Designing a minibinder against a Chloroflexota RNA-binding protein

The target is an RNA-binding protein from an unclassified Chloroflexota bacterium, and the sequence used here may be just one domain of it.

Target sequence: MPLRDDLASLDAWGFAFPGPLRDELTALALAGVKTTTAGLFAEMEADGEALPAPGVREILLDTDQRPVAVIETVGCRVVRLADVDDRHAIDEGEGYANAAAFRASHERFWNGYIDDLRRRLGADFAIDDDTLVVLQRFRVVERLEPD

The starting design is a helical minibinder of 64 residues: RISLELQRIHLIQHLREALKKPLTPEQRRKVKKAIETLENATVEELRQALKEAKKLLWEVMASQ

The two are predicted to dock like this:
Amino acid sequence: MPLRDDLASLDAWGFAFPGPLRDELTALALAGVKTTTAGLFAEMEADGEALPAPGVREILLDTDQRPVAVIETVGCRVVRLADVDDRHAIDEGEGYANAAAFRASHERFWNGYIDDLRRRLGADFAIDDDTLVVLQRFRVVERLEPD
Amino acid sequence: RISLELQRIHLIQHLREALKKPLTPEQRRKVKKAIETLENATVEELRQALKEAKKLLWEVMASQ
Repeated sequence: MPLRDDLASLDAWGFAFPGPLRDELTALALAGVKTTTAGLFAEMEADGEALPAPGVREILLDTDQRPVAVIETVGCRVVRLADVDDRHAIDEGEGYANAAAFRASHERFWNGYIDDLRRRLGADFAIDDDTLVVLQRFRVVERLEPD
Repeated sequence: RISLELQRIHLIQHLREALKKPLTPEQRRKVKKAIETLENATVEELRQALKEAKKLLWEVMASQ
């Protein structure tokens, strides 16, 4: 059966890149352990994306692009990378003890595709203290079963 | 969450894999059109193109 009509209008996305990391993060979100996620504000701006407002619902996708959950934004904020707080980092659910561990991991992730970022955002784009990051808090409001 | 540009790249890859499976002629036509639309979408068009292509992919997967 196709996706329910009430879900068809929702934006849908997955954590990270498809593969083992997405599968791990998806499982953590479904378990309620992961309640935050982060992205680069510059990428969101380049895409013409609005920050998700509290109450906005979106579909979470697995590695195969399958809908696995409906999530609802609790809150969303933009901060300097240097100003990310420990509570956000812990709630990422990946075992970060603090914001420094969060930052080290995310710097590796974003620097892993820095050439693509520079092609799209400018040759001077870099991940540093002043890089703006989008911090989104969410909850899973419905689990979606494959049919 | 990844950018719409990275989502475009990954979704096109999935749609191309779907073309390797048994599809009706109508499904095949729609998937090929969705790839073309994604490849040509401007920044302003990309969000909607992704939404429509994902919906199509889900419908195709449900019919398998």

The site on the target is made largely of loops, with helices and strands alongside. It offers acidic side chains (D11, E43, D47, E49 and E58), aromatic rings (W13, F17 and Y113) and a nonpolar patch (L3, A12, L61 and P67). The binder meets this surface with its N-terminal loop, helix 1 and helix 3.

All structures here come from a model, and their effects on binding are predicted rather than measured. Each variant is built on the working design, meaning the best design so far, and is compared with it. Mutations are carried forward only when the variant improves on that design.

Taken on its own, S3→K appears to disfavor predicted binding strongly. In the binder's N-terminal loop, S3 rests against target E43 and hydrogen bonds to it. A lysine might seem a natural partner for a glutamate, yet the model can no longer place the binder reliably. One possibility is that a long, charged side chain fits poorly here, though there are no dependable new contacts to confirm it.

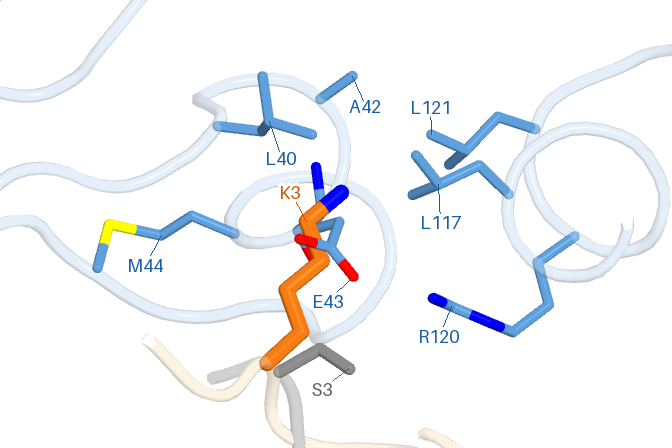
S3→K is overlaid on the earlier design's pose near target E43, M44 and R120, with the old side chain in gray, the new one in orange and target residues in blue. Throughout, dashed lines are the polar contacts of just the one model drawn; some don't hold up in repeat predictions, and the text doesn't count them.

R47→I, when placed in the working design, shifts predicted binding sharply for the worse. Binder R47, on helix 3, forms salt bridges with target D11 and E49. With isoleucine there, no trustworthy complex emerges. A branched hydrocarbon cannot pair with either carboxylate, so lost charge complementarity is a reasonable explanation.

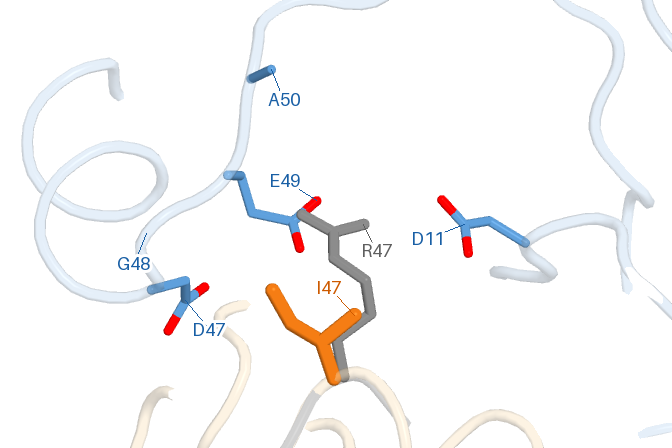
R47→I is overlaid on the earlier design's pose beside target D11, D47 and E49.

Against the working design, H14→R/K51→V is predicted to lose heavily on binding. On helix 1, binder H14 hydrogen bonds to the backbone of target T63 and lies against D64 and Q65. On helix 3, binder K51 bonds to the backbone of target S9 and forms a salt bridge with D11. Valine can make neither of lysine's polar contacts, and arginine is longer than histidine. The variant's position on the target is uncertain, and either mutation could be responsible.

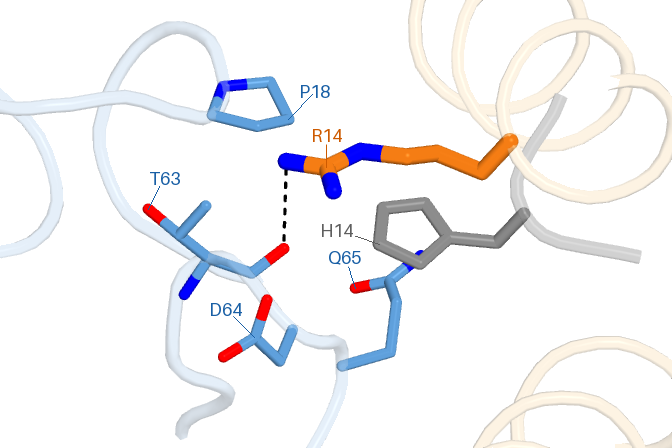
H14→R is shown with target P18, T63, D64 and Q65.

Carrying S3→Q/Q7→G, the binder is expected to interact far more weakly than the working design does. The serine that bonds to target E43 gives way to a longer amide, while binder Q7, which only grazes target A12 and W13, loses its side chain. The model finds no convincing arrangement for the pair of proteins. Glycine may loosen helix 1, but its effect cannot be separated from that of the glutamine.

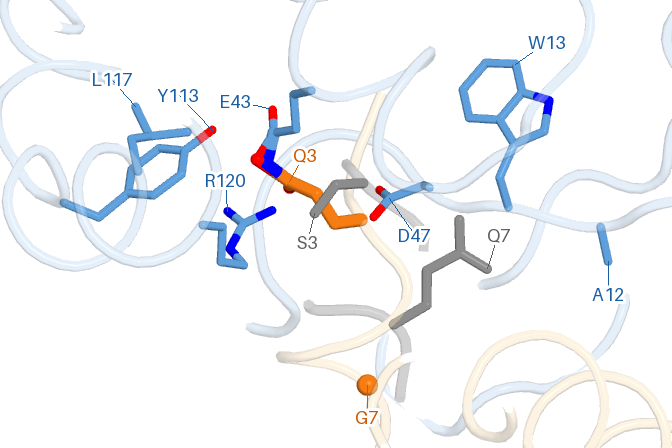
S3→Q/Q7→G is shown with target A12, W13, E43, D47 and R120.

R47→S, within the binding region of helix 3, disfavors predicted binding. The salt bridges to target D11 and E49 disappear, and the serine finds no lasting partner. Elsewhere, binder S3 switches its hydrogen bond from target E43 to R120. The penalty is smaller than with isoleucine, perhaps because a small polar group sits more easily among acids, but both results suggest that the arginine's charge is useful.

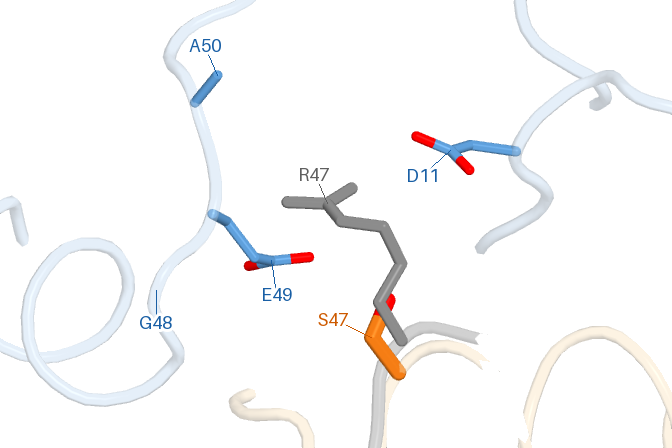
R47→S is shown with target D11, G48, E49 and A50.

The model suggests that R1→Q/Q7→L leaves affinity much lower than before. Binder R1 lies against target W13, forms a salt bridge with E58 and shares a backbone-to-backbone hydrogen bond with A38, whereas binder Q7 hardly reaches the target. The variant cannot be positioned with confidence. Removing the charge at position 1 is a plausible cause, although the leucine may contribute.

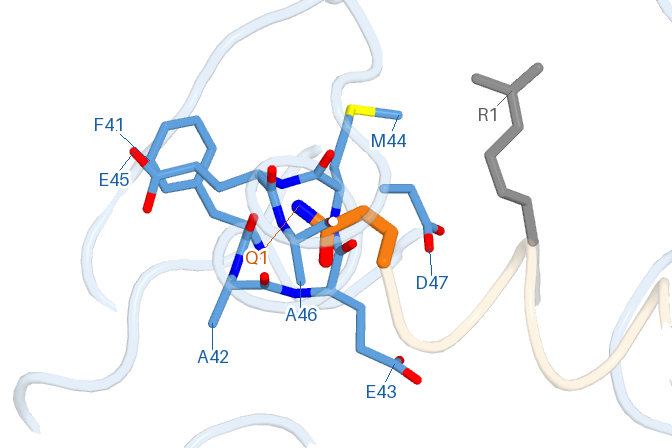
R1→Q is overlaid on the earlier design's pose, with target residues F41 through D47 drawn.

Taken as a pair, S3→Y/W58→F appears to disfavor predicted binding. The tyrosine gives up serine's hydrogen bond but spreads across target G39, E43, M44, D47 and E49. On helix 3, binder W58 covers target L3, A12, L61 and P67 and hydrogen bonds to the backbone of Q65. Phenylalanine, smaller and without a side-chain donor, keeps only L3 and P67. Binder M61 and A62 also lose their packing. New contacts from binder R1, E5 and K55 evidently do not compensate, but the loss cannot be assigned to one mutation.

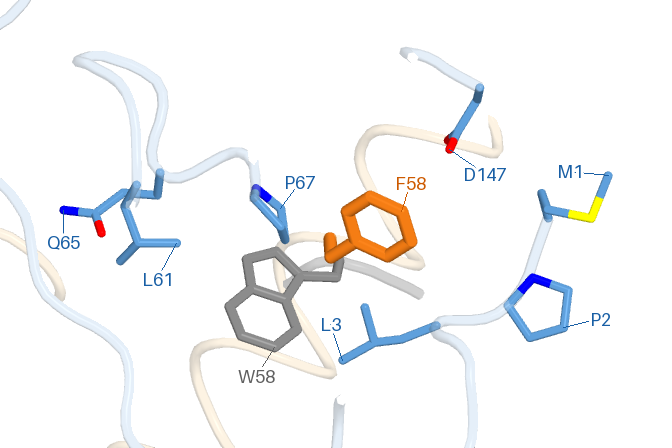
W58→F is shown with target L3, L61, Q65 and P67.

S3→A/L57→F, when placed in the working design, shifts computed binding unfavorably. Alanine lacks the hydroxyl that bonds to target E43 and only brushes the surface. On helix 3, the phenylalanine leans on target Q65, as the leucine does. Binder R47 trades its salt bridge with target D11 for hydrogen bonds to the backbone of target D47 and G48, and binder L4 and M61 lose some packing. The cost may therefore lie partly away from the mutated positions.

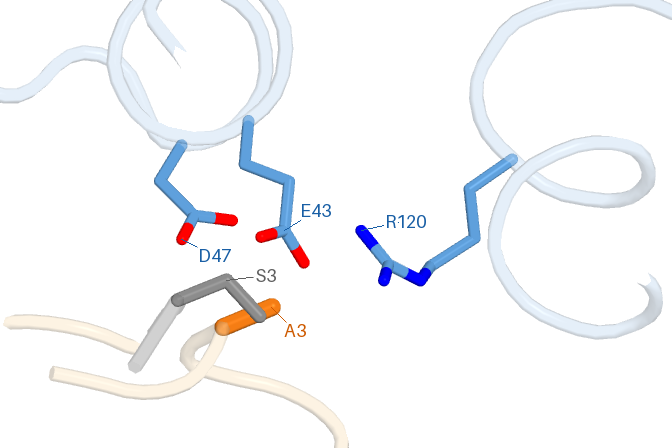
S3→A is shown with target E43, D47 and R120.

Against the working design, E5→Q/K55→V is predicted to win on binding. On helix 1, binder Q5 keeps the glutamate's packing against target R120 and adds a hydrogen bond to D47. On helix 3, binder K55 scarcely meets target A8, while valine settles against both A8 and L3. A neutral amide plausibly suits the acidic neighborhood, and valine the nonpolar patch, though neither is tested alone. The gain comes even though binder R47 loses its salt bridge to target E49. Both mutations join the working design.

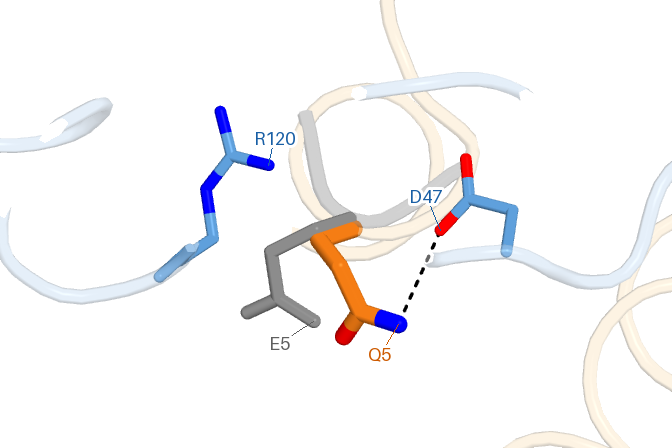
E5→Q is shown with target D47 and R120.

Carrying A62→V, the binder forms a modelled interaction that roughly matches that of the working design. Binder A62, near the end of helix 3, by now makes only glancing contact with target M1, and valine makes no consistent contact. The extra nonpolar bulk seems to have nothing to rest on, and alanine stays.

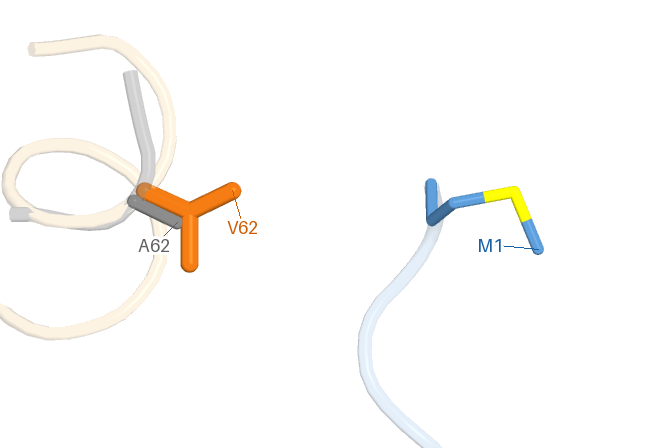
A62→V is shown with target M1.

L4→R, at the start of helix 1, has an essentially neutral influence on predicted binding. Like leucine, the arginine lies against target D47 and E49 and hydrogen bonds to D47 through its own backbone. It adds a bond to the backbone of D47 but forms no salt bridge. Elsewhere, binder R1 and K54 gain contacts while binder I2 loses target F17. Putting a positive charge near acids is not automatically a gain, and the working design keeps leucine.

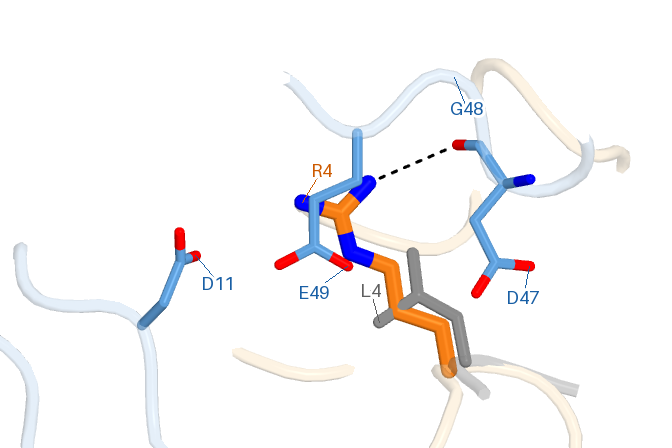
L4→R is shown with target D11, D47, G48 and E49.

The model suggests that S3→E leaves affinity far lower than before. A carboxylate replaces the hydroxyl that bonds to target E43, and the binder no longer has a well-defined placement. Repulsion from target E43 and D47 is plausible. Lysine also fares very badly here, however, so the sign of the charge cannot be the whole explanation.

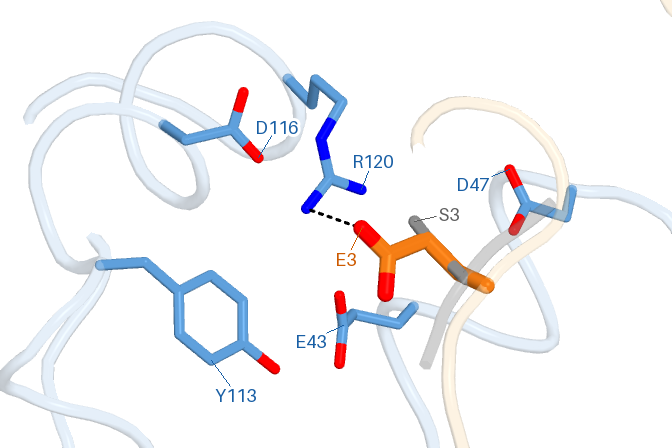
S3→E is shown with target E43, D47, D116 and R120.

Taken together, S3→F/W58→Y appears about neutral for predicted binding. Binder F3 exchanges serine's hydrogen bond for packing across target G39, E43 and M44, so bulk is not forbidden at this position. Binder Y58 touches target P2, L3 and P67, but lacks tryptophan's contacts with A12, I59, L61 and Q65. Meanwhile, binder R47 regains its salt bridge with target E49. Gains and losses may cancel, or both mutations may matter little. Neither is carried forward.

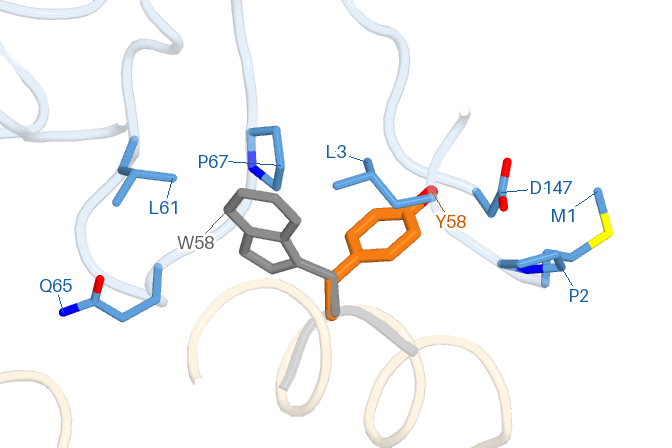
W58→Y is shown with target P2, L3, L61, Q65 and P67.

L6→N/K54→M, when placed in the working design, causes a large unfavorable shift in predicted binding. On helix 1, binder L6 sits against the rings of target F17 and Y113, while the polar asparagine reaches only F17. On helix 3, methionine preserves lysine's packing on target L61 but cannot donate its hydrogen bond to the backbone of A12. Binder L11 also loses touch with target Q65. Each mutation removes a contact, so both may share in the loss.

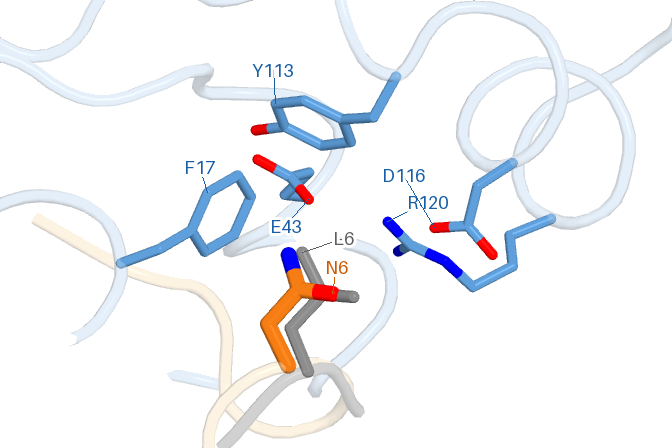
L6→N is shown with target F17, Y113 and D116.

Against the working design, M61→R likely wins on binding, according to the model. Binder M61, on helix 3, lies against target R66. The arginine instead hydrogen bonds to the backbone of target D64, at the price of bringing its positive charge close to R66. Hydrogen bonds from binder R1, S3 and H14 to target A38, E43 and T63, respectively, are lost. The new bond may help, but the contacts do not fully explain the improvement. M61→R enters the working design.

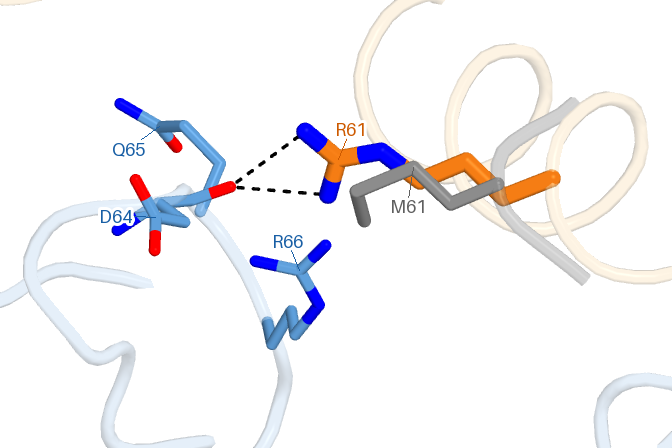
M61→R is shown with target D64, Q65 and R66.

Carrying R1→M, the binder is predicted to hold the target much more weakly than the working design does. Binder R1 now forms salt bridges with target E49 and E58 as well as lying against W13. Methionine retains only the contact with W13. Although binder R47 picks up target E49, the result suggests that the charge at position 1 is hard to replace.

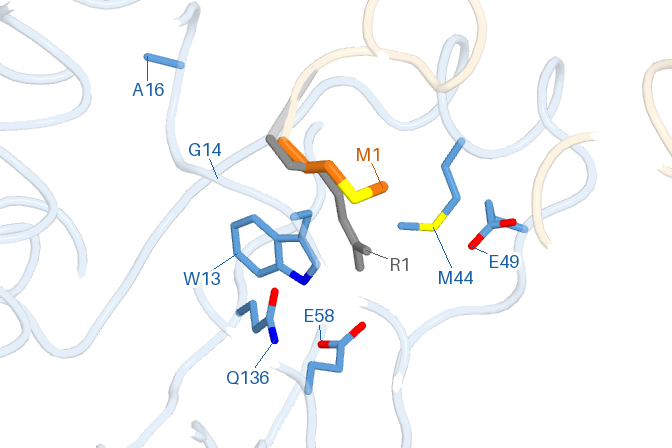
R1→M is shown with target W13, E49 and E58.

W58→L, within the binding face of helix 3, strongly disfavors computed binding. Leucine still reaches target L3 and P67, but gives up A12, I59 and L61 along with the hydrogen bond to the backbone of Q65. Binder V55 also slips off target L3. Here position 58 changes alone, and being nonpolar is evidently not enough. The broad indole ring, with its hydrogen bond donor, probably fits this patch much better.

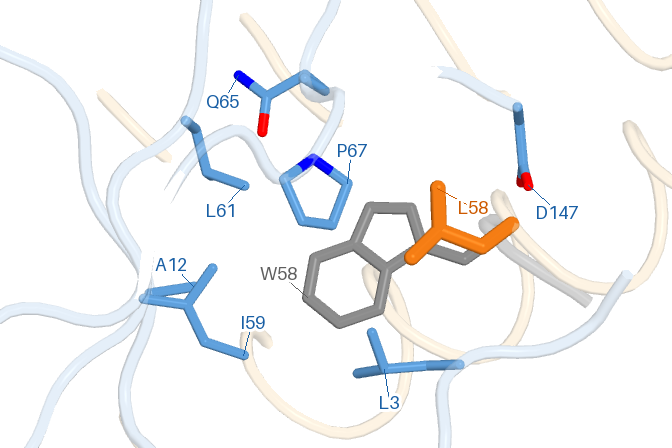
W58→L is shown with target L3, A12, I59, L61, Q65 and P67.

The model suggests that R1→L leaves affinity greatly reduced. As with methionine, packing against target W13 survives, the salt bridges to E49 and E58 vanish, and binder R47 pairs with target E49 instead. The same result from two differently shaped nonpolar side chains strengthens the inference that this position needs its positive charge.

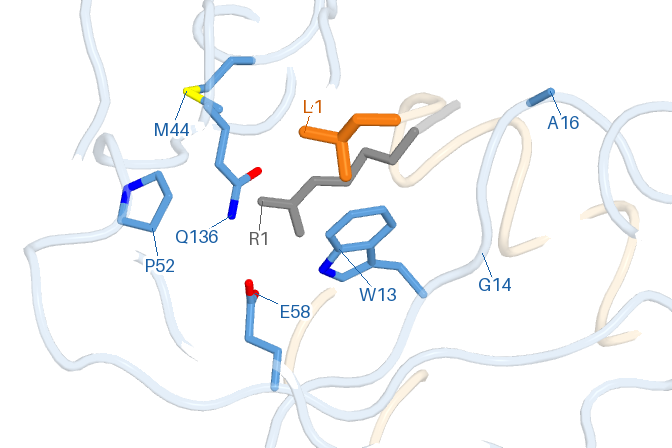
R1→L is shown with target W13, M44, P52 and E58.

Taken on its own, L6→F appears to favor predicted binding. The phenylalanine keeps leucine's contacts with target F17 and Y113 and extends to D116, while binder S3 gains a hydrogen bond to target D47. A larger, flat ring probably covers this aromatic surface more fully, which also fits the poor showing of the variant with asparagine here. The mutation is carried forward.

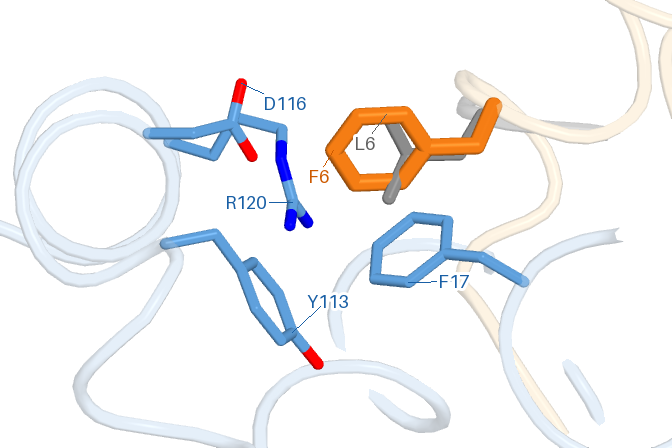
L6→F is shown with target F17, Y113, D116 and R120.

The best design overall carries E5→Q/L6→F/K55→V/M61→R. It is predicted to bind far better than the starting design, and its interface is modelled with confidence.

Final sequence: RISLQFQRIHLIQHLREALKKPLTPEQRRKVKKAIETLENATVEELRQALKEAKVLLWEVRASQ

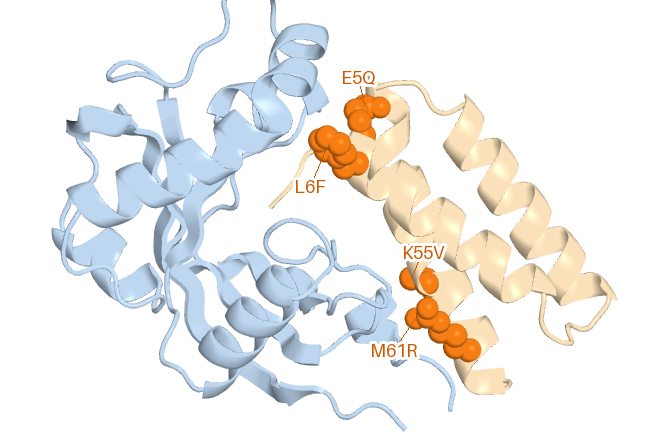
The final complex is shown with the target in pale blue, the binder in pale orange and the side chains that differ from the start as orange spheres.

For this target, the predictions favor a binder that sets positive charges against particular acids: binder R1 against target E49 and E58, and binder R47 against target D11. Binder H14, K51 and K54 also sit in the interface and seem worth keeping, although they are changed only in paired mutations. Arginine is preferred to methionine at binder position 61, where it reaches the target's backbone.

The predictions also favor large aromatic rings on the nonpolar surfaces, with binder F6 against target F17 and Y113, and binder W58 across target L3, A12, I59, L61 and P67. A neutral amide at binder position 5 and a small nonpolar side chain at 55 are favored as a pair, while arginine at 4 and valine at 62 bring no clear benefit. Serine is a sound choice at binder position 3, though phenylalanine is tolerated there alongside tyrosine at 58. The changes that the predictions argue against are putting a charge of either sign at binder position 3, removing the charge at 1 or 47, and shrinking the ring at 58 to an aliphatic side chain.